Reshaping a nanobody against the ATP synthase epsilon chain

Our target was the bacterial epsilon chain, a small subunit of the central stalk of ATP synthase. The site in question was a surface made mostly of beta strands, with a little adjoining loop.

Target sequence: MKLSLHILTPDKEVLKEEVDEVLVPTVNGELGILPNHVSLLTQIQPGELITINSGKRNSYAITGGYLEVNNNQVNVLGDYAIRSEDIEISKAEEAKKKAEAMMKDKESVENFAEIEAQLRRSLLELKVAQRRRRPQ

Starting nanobody: QGQLVESGGGLVQPGGSLRLSCADAGSYFVFRIMAWYRQAPGKERELVARIDPFGSTKYADFVKGRFTISRDNAKSTLYLQMNSLKPEDTAMYYCARSKLGSTSSNEYWGQGTRVTVSA

Backbone model:
Amino acid sequence: MKLSLHILTPDKEVLKEEVDEVLVPTVNGELGILPNHVSLLTQIQPGELITINSGKRNSYAITGGYLEVNNNQVNVLGDYAIRSEDIEISKAEEAKKKAEAMMKDKESVENFAEIEAQLRRSLLELKVAQRRRRPQ
Amino acid sequence: QGQLVESGGGLVQPGGSLRLSCADAGSYFVFRIMAWYRQAPGKERELVARIDPFGSTKYADFVKGRFTISRDNAKSTLYLQMNSLKPEDTAMYYCARSKLGSTSSNEYWGQGTRVTVSA
């Protein structure tokens, strides 16, 4: 028996697959979802979402959002989501440096939340991409 | 796109009650912040009530406990129970749905349902 997994962002559907298990970073800790899991709706913490299907692990960097589980359907909405293999490390490092420079701008109060979110996203992408190359 | 359909408006006397409904034919209703807005003739559209995916609500000050917003995620339907209606509640009432992932933006508006409160 499998889970029907949808991973989406406001702009697109990142993944639609059947999987054996999903590990989701939630505000209550990492949650492992197997078939016949009870229904729930909760918030996602920024982190790594892991799918397991026939022994193969795939990972995604996901920021903020919601997790819904119902009748073996797992719906994940993230503010941002990307497959680990699609992360370009040089671009993520460049984005990190840009965000850090912008955070030092004392007059940019209106943009602080957006800049902080970009920095957090870049740090997560780098972490997830490094684990893909050297899983721990 | 016209995926939000309001119903339940009508003519009612002061002190009366109405229950508005909004069916959402779109996707991922469970993740949407849903809201009711109203617009009286010659006035700007104003928030009446909103409800987030977890059922947390916010009401405009003029509601003063008379209205209750609720949602049924299984039926993808939003409700507004309106009690103790006053003539100043006369307006077009609109259902609104947030963009996925948004906390404050509204993506769609329905066509509205008219509420008239008069003797």

Every structure and outcome here was a computer prediction, and none was measured at the bench. Residues are numbered sequentially along each chain, without an antibody scheme. At each step, a script made replacements in the working design, meaning the best so far. The starting nanobody could not be placed on the target with confidence.

Step 1. We began with L100F in the binder's CDR3 loop, where the leucine had no reliable contacts to report. The modelled interaction got weaker, and the replacement was dropped. This variant had no dependable placement either, so contacts could not explain the result.

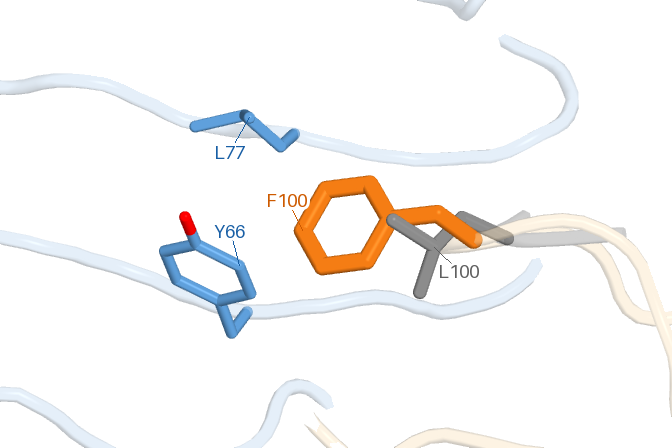
L100F near target Y66 and L77, with the old binder laid onto the new pose, the old side chain in gray, the new in orange and target residues in blue. Throughout, dashed lines are the polar contacts of just the one model drawn; the discussion ignores those that don't recur across predictions.

Step 2. Next came Y28H and V30T in CDR1, F54L in CDR2 and E107D in CDR3, again with no known contacts beforehand. The combination was inferior by the score, so we kept the starting sequence. Its position on the target stayed uncertain, and no single replacement could be blamed.

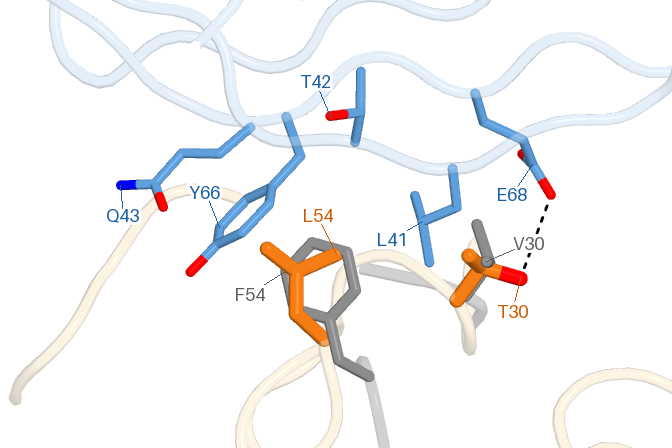
F54L and V30T beside target L41, T42, Q43, Y66 and E68.

Step 3. Then F54L was tried alone, replacing a CDR2 phenylalanine with no established partners. The modelled interaction grew stronger, and this became the working design. The nanobody now had a credible placement, with L54 resting against target L41, T42 and Y66. The smaller, more flexible leucine probably fitted this largely nonpolar patch better than a rigid ring.

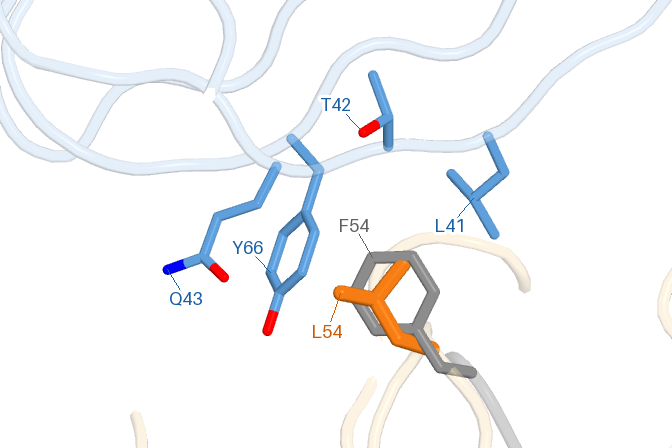
F54L with target L41, T42, Q43 and Y66.

Step 4. F31V changed a CDR1 ring that lay across target L8, Y66, E68, N75 and L77. By the score, the variant was far inferior, and it was discarded. It could no longer be placed reliably. Valine is hydrophobic too, but was presumably too short to span these strands.

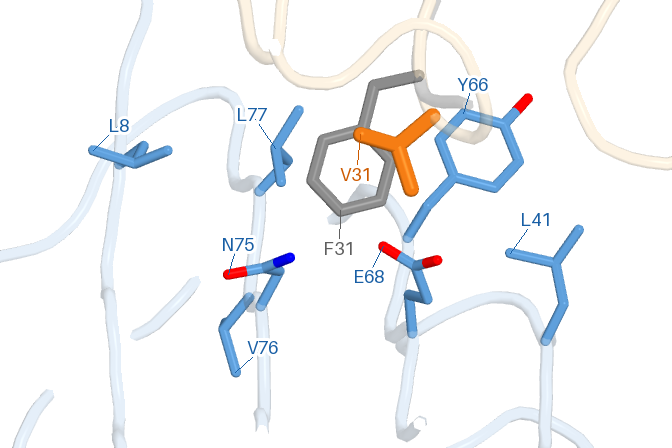
F31V among target residues including L8, Y66, E68, N75 and L77.

Step 5. This step combined Y28I, V30S, R32Y and E107D. Binder Y28 had hydrogen-bonded to target H6 and leaned on L8, while V30 met target L41 and E68. Neither R32 nor E107 had a lasting contact. The modelled interaction became much weaker, and the working design stood. No trustworthy arrangement remained, possibly because neighbouring CDR1 contacts were disturbed together.

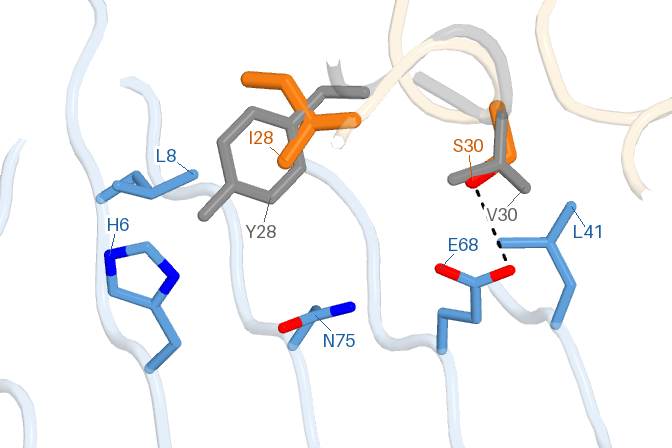
Y28I and V30S near target H6, L8, L41, E68 and N75.

Step 6. Of the residues changed by I33V, L54G, T103S and E107D, only L54 had steadily touched the target, at L41, T42 and Y66. The result was inferior by the score and was set aside. G54 merely brushed target Y66, and the other new residues made no steady contact. Losing the leucine's packing was the likeliest cause, though it was not tested alone.

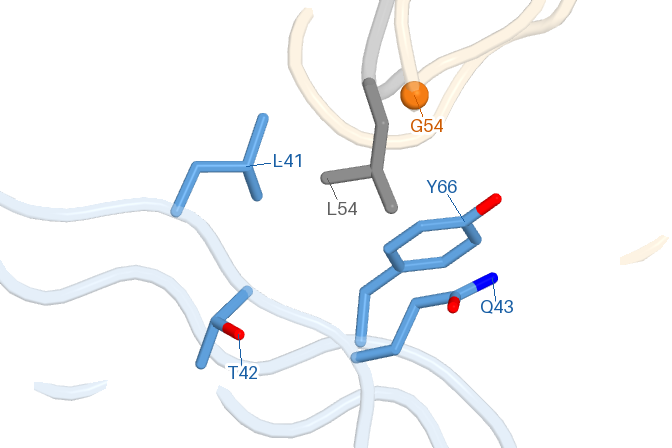
L54G facing target L41, T42, Q43 and Y66.

Step 7. Now consider F31R, D52Y, P53R and L100G. F31 had covered its broad patch of strands, D52 had grazed target Y66, P53 had sat against that same ring, and L100 had met target L77. A far weaker modelled interaction followed, and nothing was kept. The binder's placement was lost. Putting charged arginines where nonpolar side chains had packed was plausibly costly, as was stripping away the leucine.

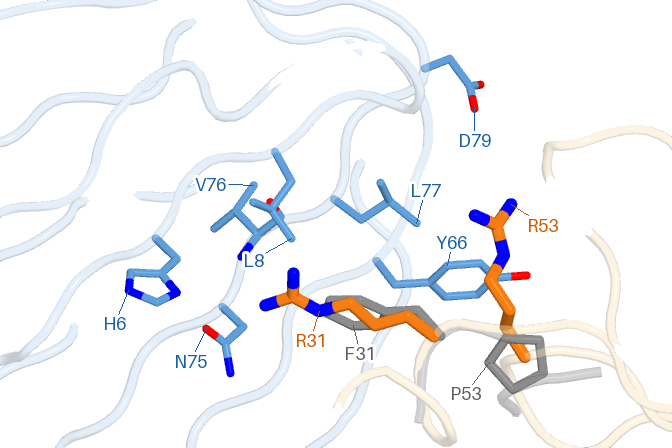
F31R and P53R laid onto the earlier pose, near target residues including L8, Y66, N75 and L77.

Step 8. Y28L, V30S, R32Y and E107D revisited the tyrosine on target H6 and L8, the valine on target L41 and E68, and two residues without steady partners. The modelled interaction weakened, so the working design was unchanged. L28 touched target L8 and N75 but offered no hydrogen bond to H6. S30 hydrogen-bonded to target E68 without the valine's packing, F31 gained target L41, and Y32 and D107 stayed unengaged. Notice that this variant differed from step 5 only at position 28, yet kept a pose and lost less ground. Leucine apparently fitted there better than isoleucine, which branches nearer the backbone.

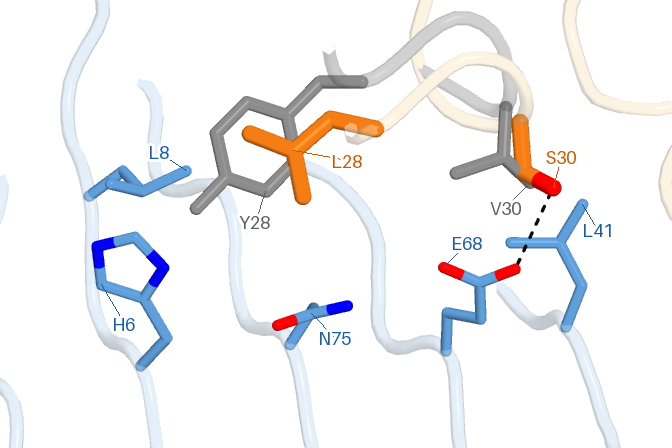
Y28L and V30S alongside target H6, L8, L41, E68 and N75.

Step 9. Y28F, V30M, F31L and P53F altered the CDR1 residues lying over target H6, L8, L41, E68 and their neighbours, plus the proline on target Y66. This set proved far inferior by the score and was abandoned. The model could not settle on a placement. All the new side chains were hydrophobic, which suggested that shape mattered as well as oiliness.

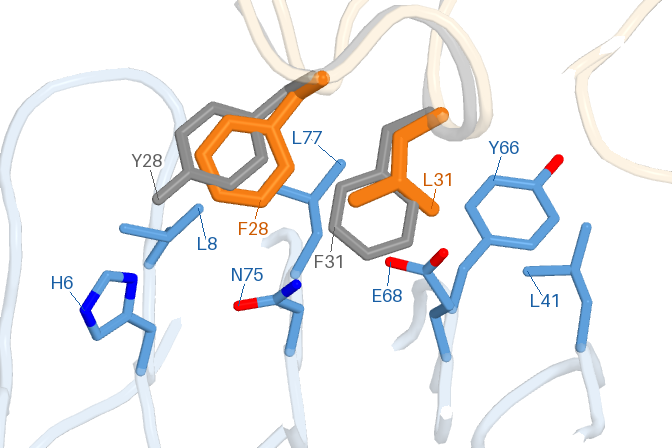
F31L and Y28F laid onto the earlier pose, with target residues including H6, L8, Y66 and L77.

Step 10. With V30I, F31V, P53E and L54V, we replaced residues that had gathered around target L41, Y66 and E68. The modelled interaction got much weaker, and none was carried forward. There was no reliable pose to inspect. F31V had been similarly damaging alone and might have sufficed here, so we learned little about the others.

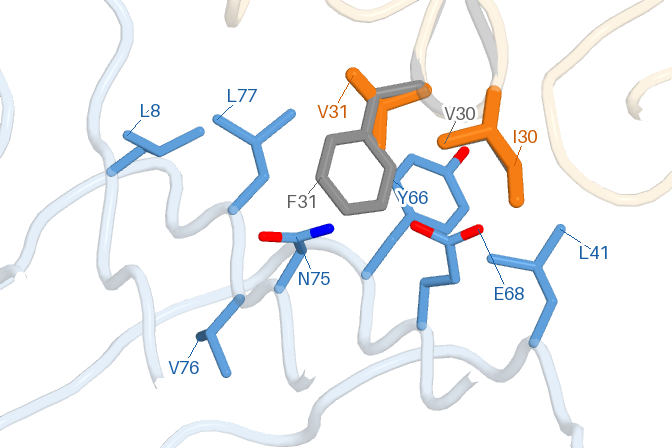
F31V and V30I laid onto the earlier pose, near target residues including L41, Y66, E68 and L77.

Step 11. F31T put a small polar residue in place of the ring on target L8, Y66, E68, N75 and L77. It came out far inferior by the score, and F31 stayed. As with the similarly shaped valine, the placement became uncertain, pointing to a need for the ring's broad surface.

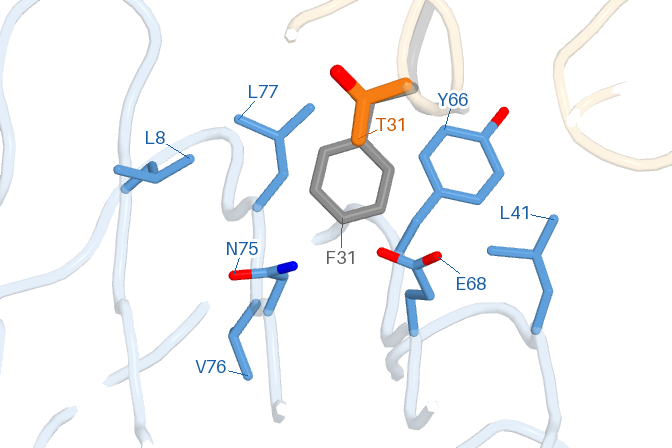
F31T laid onto the earlier pose, among target residues including L8, Y66, N75 and L77.

Step 12. In CDR3, G101L added a side chain where glycine had only skimmed target P10, L77 and D79. The modelled interaction strengthened, and G101L joined F54L in the working design. L101 nestled against target P10, Y66, L77, G78 and D79, while binder F31 picked up target L41 and binder L100 reached P10. The leucine seemed to fill space that glycine had left empty.

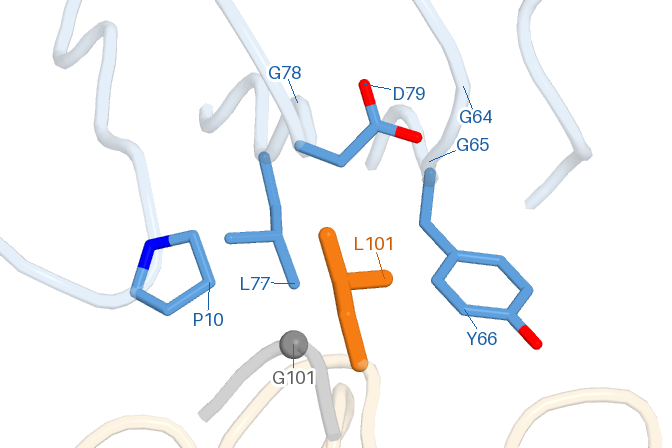
G101L with target residues including P10, Y66, L77, G78 and D79.

Step 13. V30T, D52E, S98G and L100F arrived together. V30 had lain against target L41 and E68, and L100 against target P10 and L77, while D52 and CDR3's S98 had no steady partner at this point. The variant was superior by the score and became the working design. T30 kept the valine's packing and added a hydrogen bond to E68, and F100 kept the leucine's partners and reached target L8. E52 lightly touched target Y66, and G98 remained unengaged. Elsewhere, binder Y28, F31 and L54 gained target N75, V76 and Q43 respectively, while L101 lost G78. The new hydroxyl and ring were plausible contributors, but neither was isolated here. L100F alone had set the starting design back, so any benefit probably depended on its surroundings.

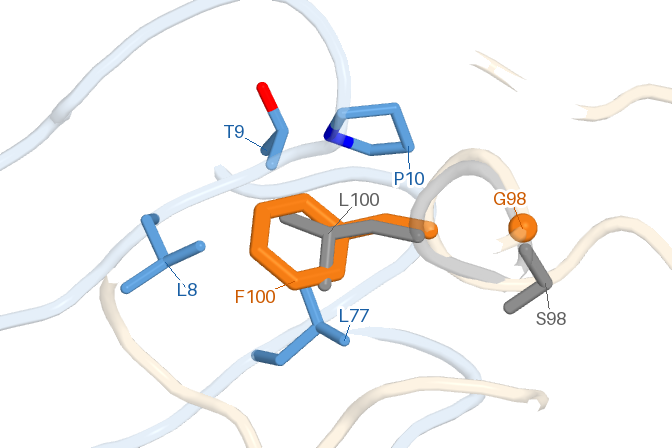
L100F and S98G near target L8, T9, P10 and L77.

Step 14. T30W replaced the threonine that touched target L41 and hydrogen-bonded to E68. The modelled interaction weakened sharply, and T30 was retained. No convincing pose was found. Tryptophan was probably too bulky for a spot that had accommodated valine, serine and threonine.

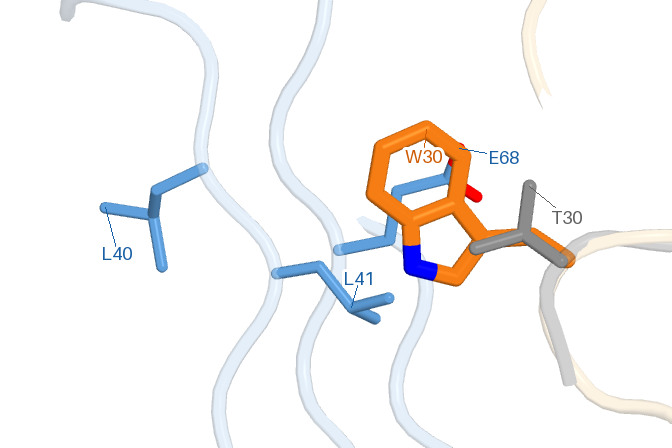
T30W laid onto the earlier pose, beside target L40, L41 and E68.

Step 15. T30R, E52M, P53F and L101Y spanned all three binding loops. T30 had engaged target L41 and E68, E52 and P53 had bordered target Y66, and L101 had covered target P10, Y66, L77 and D79. The score put this variant far below the working design, and it was rejected. It lacked a dependable placement. Crowding by larger side chains was a reasonable guess, though their effects could not be separated.

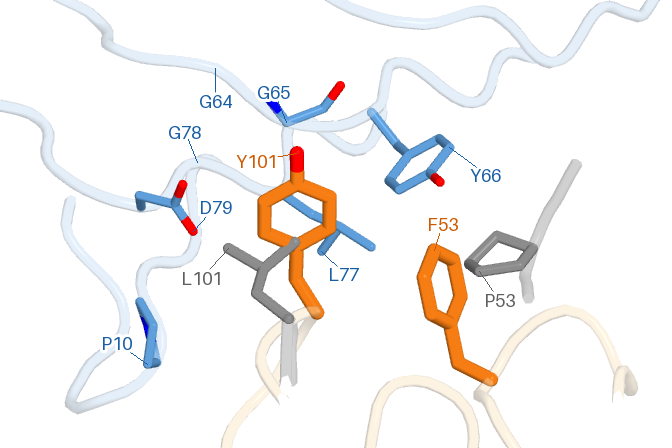
L101Y and P53F with target residues including P10, Y66, L77 and D79.

The best design overall was therefore that of step 13, carrying V30T, D52E, F54L, S98G, L100F and G101L. It was far superior to the start by the score, although its interface was predicted with only moderate confidence.

Final nanobody: QGQLVESGGGLVQPGGSLRLSCADAGSYFTFRIMAWYRQAPGKERELVARIEPLGSTKYADFVKGRFTISRDNAKSTLYLQMNSLKPEDTAMYYCARGKFLSTSSNEYWGQGTRVTVSA

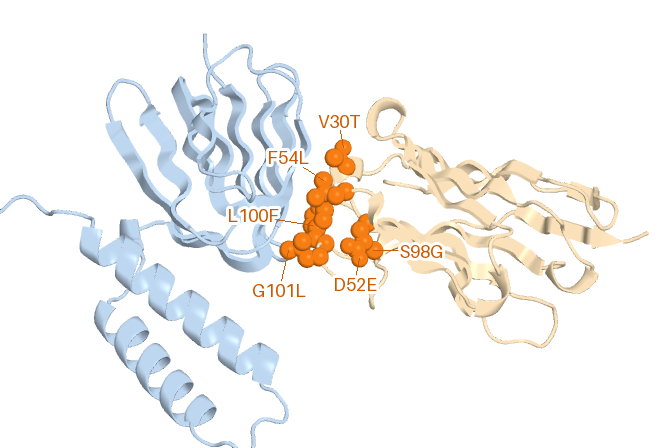
The whole final complex, with the target in pale blue, the binder in pale orange and side chains that differ from the start as orange spheres.

So what did this target want from a binder? The predictions favored closely fitted hydrophobic cover over its strands, supported by hydrogen bonds. In CDR1, that meant phenylalanine at 31 across target L41, Y66 and L77, tyrosine at 28 bonding to target H6, and a small residue at 30, with threonine able to bond to target E68. In CDR2, they favored leucine at 54 against target L41, T42, Q43 and Y66, beside a proline at 53 that was never changed alone. In CDR3, they favored leucine at 101 and, in that setting, phenylalanine at 100, both over target P10 and L77. They argued most clearly against shrinking F31 or putting a bulky ring at 30. Less directly, they also argued against removing the leucine at 54, giving up Y28, or bringing large or charged residues to 53.